# Editing a nanobody against a DnaA N-terminal domain protein

The target is a DnaA N-terminal domain-containing protein from unclassified Acidobacteriota.

Target sequence: MPAAPLYAILNSEAGGAEPSNRAMTIWDQVLDALRPKMPAEDFRRWFGATAHASDSGDQITVWVPTESIRRHIVLHYGDAIDRALAALGRQNTLVRLIVGGGDEDDEEE

Starting nanobody, numbered sequentially along the chain: QVQLQESGGGLVQAGGSLRLSCAASGNLPRTEAMGWYRQAPGKEREFVAAIFSDGRTFYADSVKGRFTISRDNAKNTVYLQMNSLKPEDTAVYYCASGSLRYWGQGTQVTVSS

Here is the predicted structure of the unmutated complex.
Amino acid sequence: MPAAPLYAILNSEAGGAEPSNRAMTIWDQVLDALRPKMPAEDFRRWFGATAHASDSGDQITVWVPTESIRRHIVLHYGDAIDRALAALGRQNTLVRLIVGGGDEDDEEE
Amino acid sequence: QVQLQESGGGLVQAGGSLRLSCAASGNLPRTEAMGWYRQAPGKEREFVAAIFSDGRTFYADSVKGRFTISRDNAKNTVYLQMNSLKPEDTAVYYCASGSLRYWGQGTQVTVSS
């Protein structure tokens, strides 16, 4: 299944002129689907600092800030993310969460 | 299919500045995040900075306030402005795509005291 049509709709004008005109990502659409299904505080806590890193069609890569957040999302929201992707026609797409700051980003001394 | 080419490394005195560039060729989506990583001899590769399509940027604590990542979408190029360089910034600097699937060959940065 090609994933191209949604990305062709994204705004191609130079970003930064208006935040509302920036290119929409598949992760933005997943987040919009998840937001009404949980308390706003929980959404901010677990998803507020996540960022779209890549979409290859087969895989979406999402940056998350900590390993604790990554584990929590995988454990508690994996099914909800899968359902959101299915509703967007992306049921065969895997979501890969990577932790920002690398593997050795424990507390800085 | 996607190729990343770093440039701008070299030898610089402590307190000096360098600007690294990473040119992407091939079909890299505009929504792809881009980042910089570095590896010093005998150390593991570490995250330096990333820039995302929504405009957010993130930095390792060791470089905050000294390094600035930026992106020129028209040129499909990402930059790392490095100011106030220290000897501990000496490393090979790598550009990477957001999936971490594509990496450049690296450019050496050497900061002498």
């Amino acid at each position: 299944m090609p994933a191209a049509p949604l990305y062709a709709i994204l705004n191609s004008e130079a970003g930064g002129a208006e935040p509302s005109n920036r290119a929409m990502t598949i992760w933005d659409q997943v987040l919009d689907a998840l937001r009404p299904k949980m308390p706003a505080e929980d959404f901010r806590r677990w998803f507020g600092a996540t960022a779209h890193a890549s979409d290859s069609g087969d895989q979406i890569t999402v940056w998350v800030p900590t390993e604790s957040i990554r584990r929590h999302i995988v454990l508690h929201y994996g099914d909800a993310i899968d359902r959101a992707l299915a509703a967007l026609g992306r049921q065969n797409t895997l979501v890969r969460l990577i932790v920002g700051g690398g593997d050795e980003d424990d507390e800085e001394e | 299919q996607v190729q990343l080419q770093e440039s701008g490394g070299g030898l610089v005195q402590a307190g000096g500045s360098l600007r690294l560039s990473c040119a992407a060729s091939g079909n890299l989506p505009r929504t792809e995040a881009m980042g910089w990583y570095r590896q010093a001899p005998g150390k593991e590769r570490e995250f330096v900075a990333a820039i995302f399509s929504d405009g957010r940027t993130f930095y390792a604590d060791s470089v905050k306030g000294r390094f600035t990542i930026s992106r020129d979408n028209a040129k499909n190029t990402v930059y790392l402005q490095m100011n106030s360089l220290k000897p501990e910034d000496t490393a090979v600097y790598y550009c990477a795509s957001g999936s971490l699937r594509y990496w450049g060959q690296g450019t050496q940065v050497t900061v002498s005291s």

All structures, and all gains or losses in binding, were computed rather than measured.

## The CDR loops along the target's strands

The first variant was Glu32→Ile/Ser99→Gly. The binder's Glu32, in CDR1, hydrogen-bonded to and rested against target Ser54, while Ser99, in CDR3, made a backbone hydrogen bond to target Arg96. This binder was a far weaker predicted hit than the starting design, and could not be placed reliably. Isoleucine has no polar group to offer serine, and glycine may have loosened CDR3.

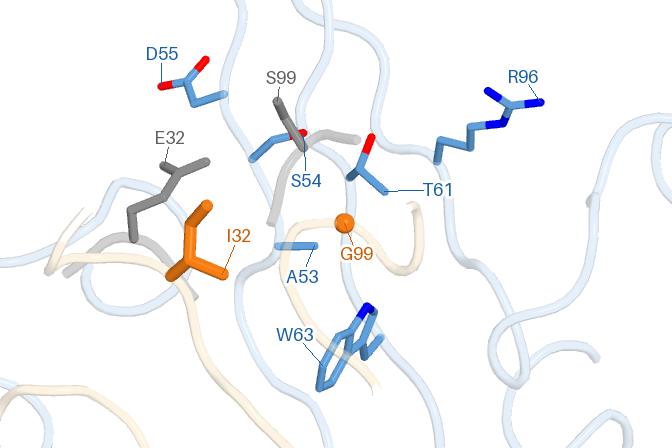
Glu32→Ile and Ser99→Gly near target Ser54 and Arg96, with old side chains gray, new ones orange and target residues blue. Only one of the repeated predictions is pictured each time, with dashes for its possible hydrogen bonds; the text counts only contacts that most of the models share.

Next came Arg56→His/Gly98→Trp. In CDR2, Arg56 hydrogen-bonded to the backbone of target Thr50 and lay against Ala51; in CDR3, Gly98 grazed target Ala53, Ser54, Thr61 and Ile98. Introducing the pair sharply decreased predicted affinity, leaving no trustworthy pose. Histidine probably lacked arginine's reach, and tryptophan may not have fitted glycine's space.

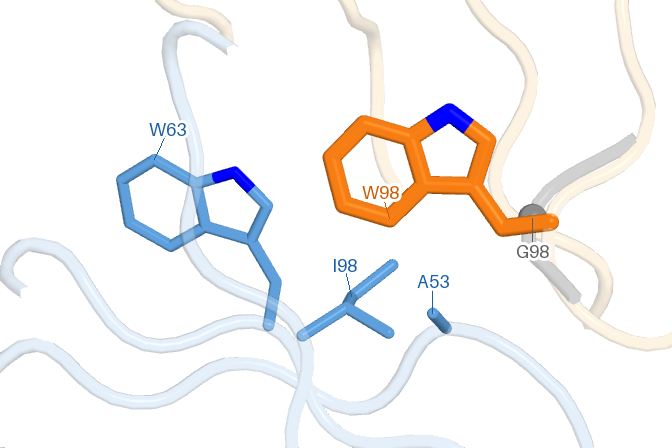
Gly98→Trp overlaid on the earlier pose, near target Ala53, Trp63 and Ile98.

Glu32→Phe/Phe52→Tyr changed the partner of target Ser54 along with a CDR2 ring that contacted target Ala51, His52, Ala53 and Trp63. These edits were expected to lower affinity greatly, and the binding position became uncertain. Phenylalanine cannot replace glutamate's hydrogen bond, and tyrosine's hydroxyl may have suited the largely nonpolar patch poorly.

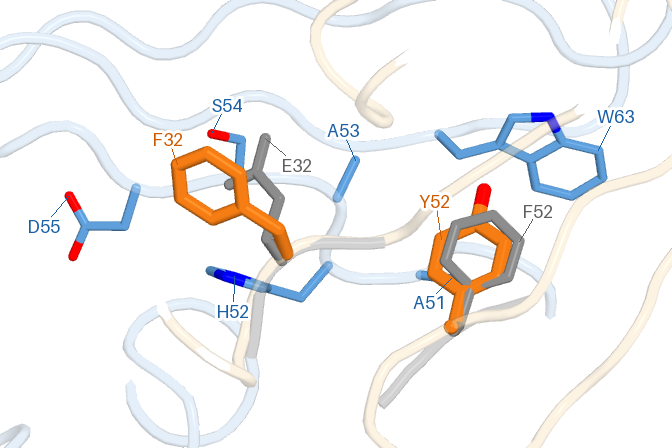
Glu32→Phe and Phe52→Tyr overlaid on the earlier pose, near target Ala51, Ser54 and Trp63.

## The surface around target Trp63

In Thr31→Ala/Phe58→Trp, the outgoing CDR1 threonine had rested on target Thr25, and the CDR2 phenylalanine on target Trp63. The pair was worth a look, because it greatly improved predicted binding, and it became the working design.

Trp58 kept the contact with target Trp63 and extended across Val64, Pro65 and Gly100, while Ala31 only brushed target Thr25, His52 and Ala53. The binder shifted, and its Phe52 lost touch with target His52. In this pose, the binder's Phe47 also leaned on target Trp63, and Gly98 made a backbone hydrogen bond to it. The broader ring plausibly helped by covering more nonpolar surface, though neither edit was tested alone.

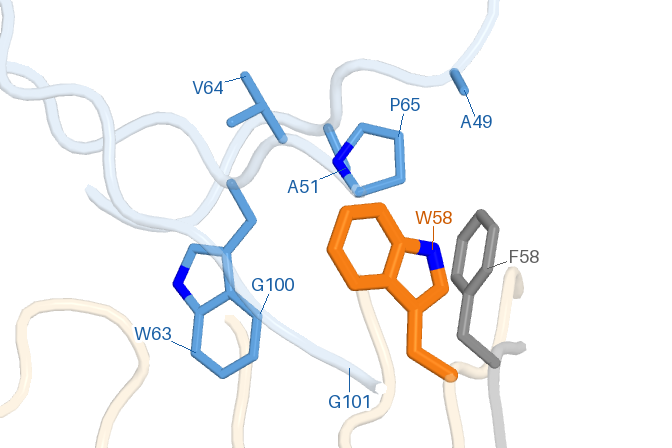
Phe58→Trp beside target Trp63, Val64, Pro65 and Gly100.

Ala50→Phe/Trp58→Thr/Ser99→Asp replaced two binder residues touching target Trp63, plus the serine bonded to target Arg96. The result was a far weaker predicted hit than the working design. In a shifted pose, Phe50 found no lasting contact and Thr58 touched only target Trp63, which lost its contacts with the binder's Phe47 and Gly98. Asp99 kept the backbone bond and met target Ser54. The thinner packing around target Trp63 was a likely cost.

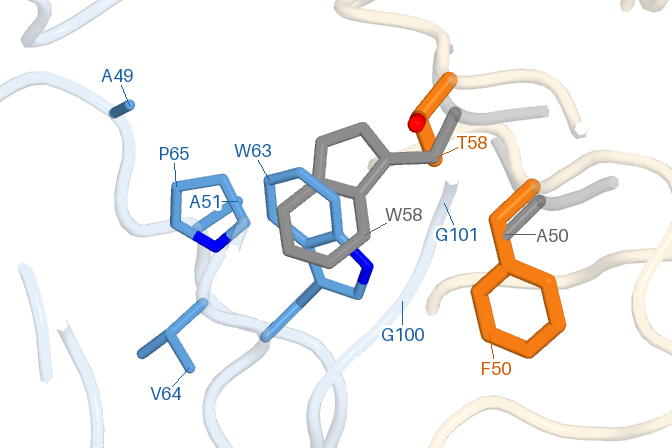
Trp58→Thr and Ala50→Phe near target Trp63, Val64 and Pro65.

Phe52→Tyr/Arg56→Gly altered the ring lying on target Ala51 and Trp63 and the arginine bonded to target Thr50. Introducing these edits cut predicted affinity steeply, and no dependable complex emerged. Glycine has no side chain to reach the target's backbone, and the added hydroxyl may have compounded that loss.

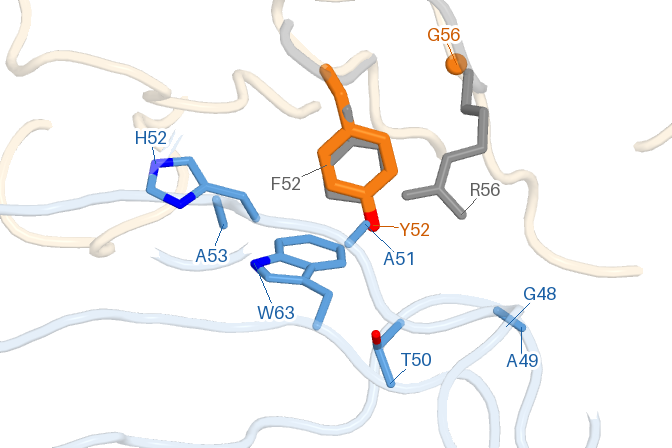
Phe52→Tyr and Arg56→Gly overlaid on the earlier pose, near target Thr50, Ala51 and Trp63.

## Target Thr25, Ile98 and their surroundings

Ser53→Gly/Leu100→Tyr changed a CDR2 serine that skimmed target Thr25 and a CDR3 leucine seated on target Ile98. The edits were expected to lower affinity substantially. The binder moved, with Gly53 making no consistent contact and Tyr100 touching both target Ile98 and Trp63. These contacts did not readily explain the drop.

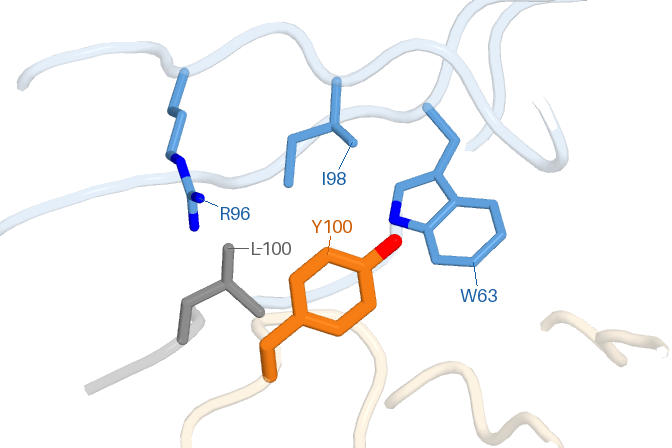
Leu100→Tyr beside target Trp63, Arg96 and Ile98.

Ser53→Thr/Trp58→Tyr revisited the serine near target Thr25 and swapped the ring spanning target Trp63, Val64, Pro65 and Gly100. This combination badly impaired predicted binding, and its placement was unreliable. Tyrosine is smaller than tryptophan and may have covered that patch less well.

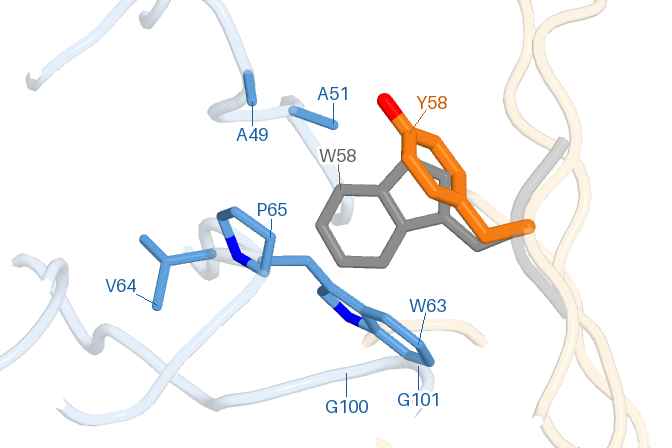
Trp58→Tyr overlaid on the earlier pose, near target Trp63, Val64, Pro65 and Gly100.

Ser53→Thr/Leu100→Tyr again replaced the binder's light touch on target Thr25 and its leucine on target Ile98. This binder was a much weaker predicted hit than the working design, with no convincing pose. Both variants carrying Tyr100 had fared poorly, hinting that leucine fitted better, but both also changed position 53.

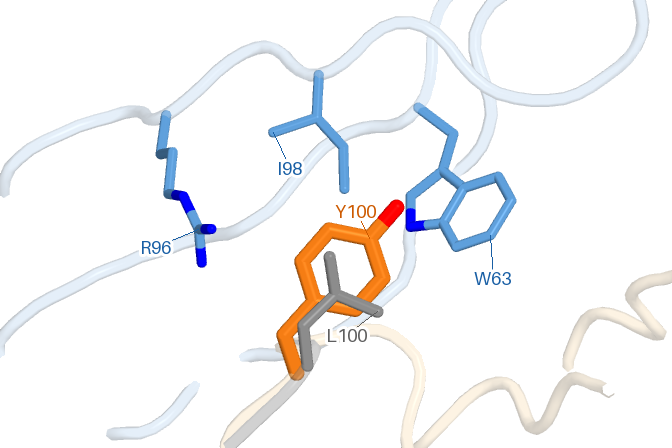
Leu100→Tyr overlaid on the earlier pose, near target Trp63, Arg96 and Ile98.

## CDR3 against the target's strands

Ala31→Asn/Gly98→Tyr changed an alanine in glancing contact with target Thr25, His52 and Ala53, and the glycine whose backbone bonded to target Trp63. Introducing them greatly decreased predicted affinity and left the arrangement unresolved. A backbone held so close to the target may leave no room for a ring, as the earlier tryptophan had suggested.

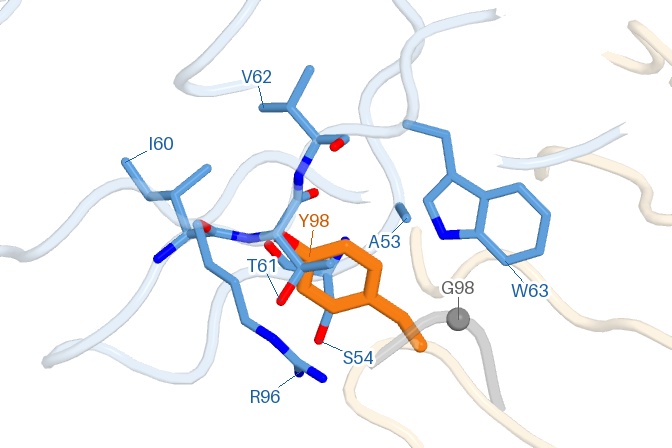
Gly98→Tyr overlaid on the earlier pose, near target Ala53, Thr61 and Trp63.

Phe52→Glu/Ser99→His removed the ring on target Ala51 and Trp63 and enlarged the residue bonded to target Arg96. The pair was expected to lower affinity severely, and yielded no credible pose. Burying a charge against nonpolar residues is usually costly, and histidine may have crowded CDR3.

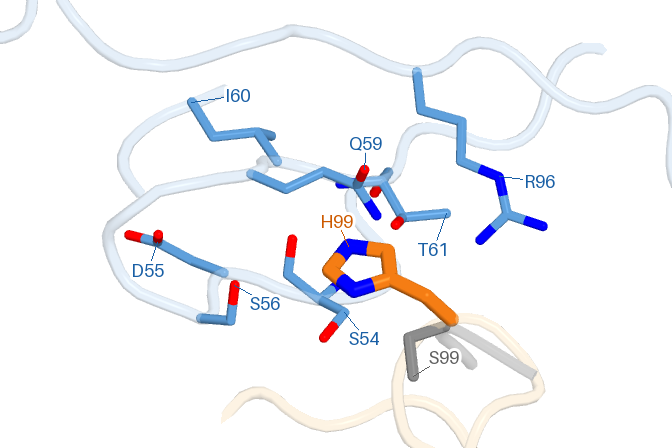
Ser99→His overlaid on the earlier pose, near target Ser54, Thr61 and Arg96.

Ala50→Ser/Ser53→Met/Gly98→Arg altered two binder contacts with target Trp63, from Ala50 and the Gly98 backbone, and the faint one with target Thr25. The trio strongly impaired predicted binding, and the binder could not be positioned with confidence. Arginine was another bulky replacement for Gly98, so crowding was again plausible, though the other edits could have contributed.

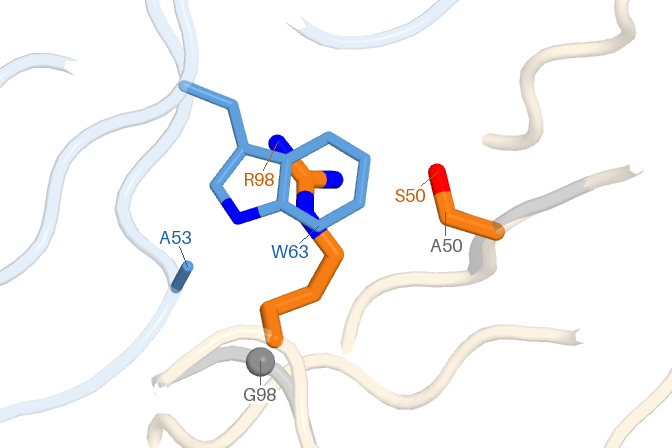
Gly98→Arg and Ala50→Ser overlaid on the earlier pose, near target Ala53 and Trp63.

## The target loop from Arg22 to Thr25

Arg30→Val/Ala31→Gln/Ser53→Asp changed three lightly engaged binder residues. Arg30 brushed target Ala23 and Met24, while Ala31 and Ser53 both grazed target Thr25. This binder was a stronger predicted hit than the working design and took its place.

The pose shifted, with Gln31 hydrogen-bonding to the backbone of target Ala23 and Asp53 forming a salt bridge with target Arg22. Both rested on target Thr25, while Val30 made no persistent contact. Matching the loop's exposed backbone and positive charge with polar partners probably helped, although the gain could not be assigned to one edit.

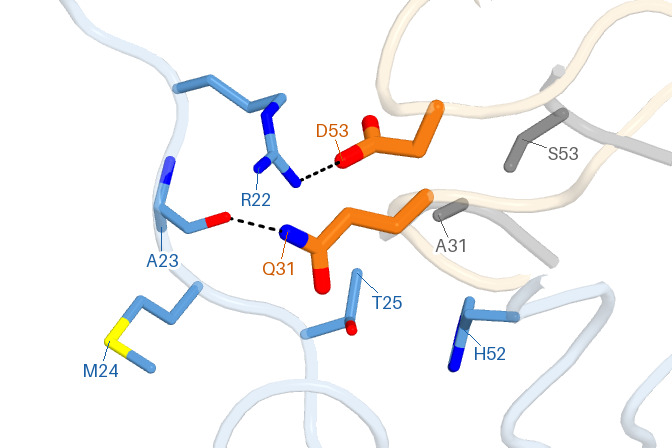
Ala31→Gln and Ser53→Asp beside target Arg22, Ala23 and Thr25.

## The CDR2 face and its neighbors

Phe52→Met/Asp54→Val/Leu100→Asn replaced the ring on target Ala51 and Trp63, an aspartate now lying against target Tyr7, and the leucine on target Ile98. Introducing the three edits reduced predicted affinity by a wide margin, with no reliable pose. Methionine lacks a flat aromatic face, and asparagine is a poor match for isoleucine, so lost hydrophobic packing was a reasonable suspect.

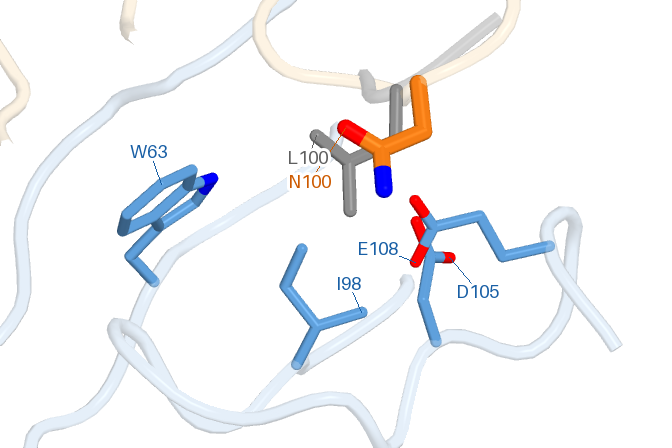
Leu100→Asn overlaid on the earlier pose, near target Trp63 and Ile98.

Gln31→Asn/Trp58→Phe/Ser99→Asn touched the binder's bonds to target Ala23 and Arg96 and its broad contact around target Trp63. The edits were expected to lower affinity greatly, and the modelled placement was doubtful. Asparagine at 31 may have been too short to reach the loop, and phenylalanine at 58 had covered less of the target in the starting design.

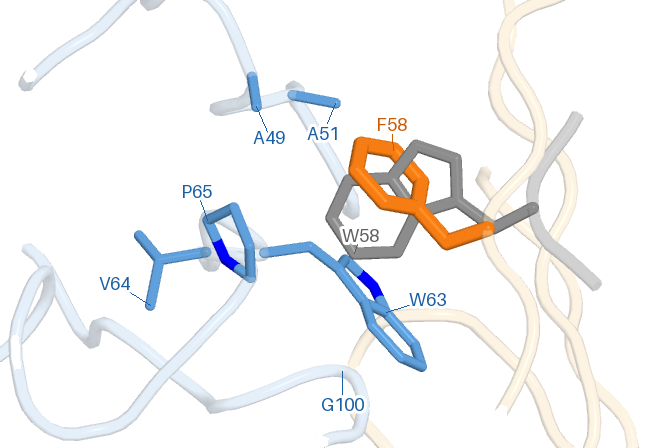
Trp58→Phe near target Trp63, Val64, Pro65 and Gly100.

Arg56→Asp/Ser99→Asn changed the residues hydrogen-bonded to target Thr50 and Arg96. The pair heavily impaired predicted binding, leaving the complex ill-defined. Arginine can donate a hydrogen bond to a backbone carbonyl, which the short, negative aspartate normally cannot, though Asn99 may have shared the blame.

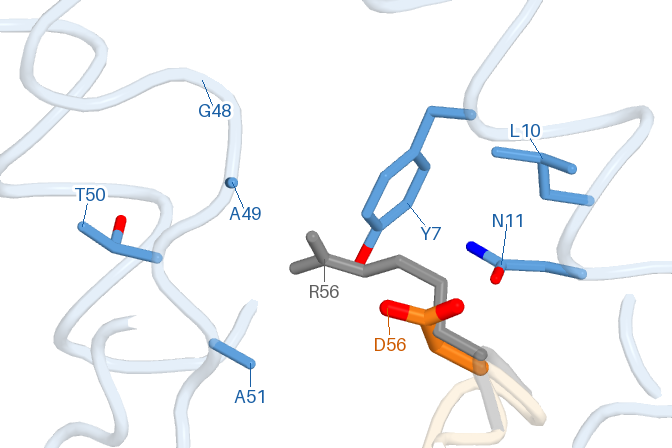
Arg56→Asp overlaid on the earlier pose, near target Tyr7, Thr50 and Ala51.

Phe52→Tyr/Arg56→Ala changed two binder residues that met at target Ala51, one also touching target Trp63 and the other Thr50. This binder was a far weaker predicted hit than the working design and had no well-supported pose. Alanine could not supply arginine's hydrogen bond, and tyrosine may again have been too polar or too large.

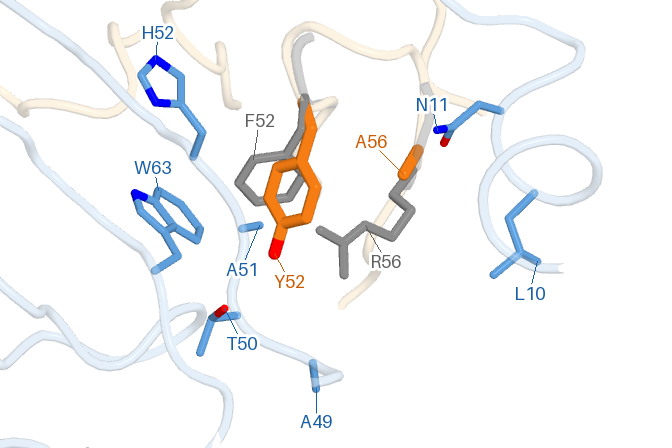
Phe52→Tyr and Arg56→Ala overlaid on the earlier pose, near target Thr50, Ala51 and Trp63.

## The complete interface

The best design carried Arg30→Val/Thr31→Gln/Ser53→Asp/Phe58→Trp. It was predicted to bind far better than the starting nanobody, and its interface was modelled with confidence.

Final sequence: QVQLQESGGGLVQAGGSLRLSCAASGNLPVQEAMGWYRQAPGKEREFVAAIFDDGRTWYADSVKGRFTISRDNAKNTVYLQMNSLKPEDTAVYYCASGSLRYWGQGTQVTVSS

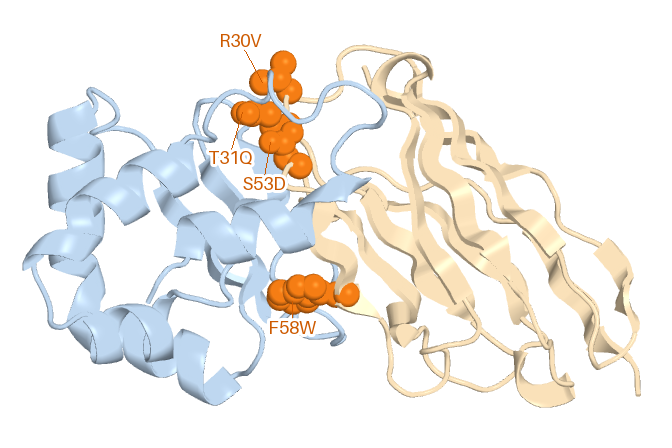
The final complex, with the target pale blue, the binder pale orange and side chains that differ from the start as orange spheres.

## What this target wants from a binder

The predictions favored a nonpolar cluster around target Trp63, built from the binder's Phe47, Ala50, Phe52 and Trp58. Tryptophan at 58 also covered target Val64, Pro65 and Gly100, and the binder's Leu100 supplied an aliphatic partner for target Ile98.

Along the target's strands, the predictions favored small residues making backbone hydrogen bonds: binder Ala33 to target Ala53, Gly98 to target Trp63, and Ser99 to target Arg96. Around these, they favored polar side chains with the right reach and charge: Glu32 for target Ser54, Arg56 for the backbone of target Thr50, Gln31 for the backbone of target Ala23, and Asp53 for target Arg22.

They disfavored variants with bulk at binder position 98, anything smaller than tryptophan at 58, shorter residues at 56, hydrophobic residues at 32, or replacements for Phe52, Ser99 or Leu100. Every variant combined several edits, so these single-position preferences remain inferences.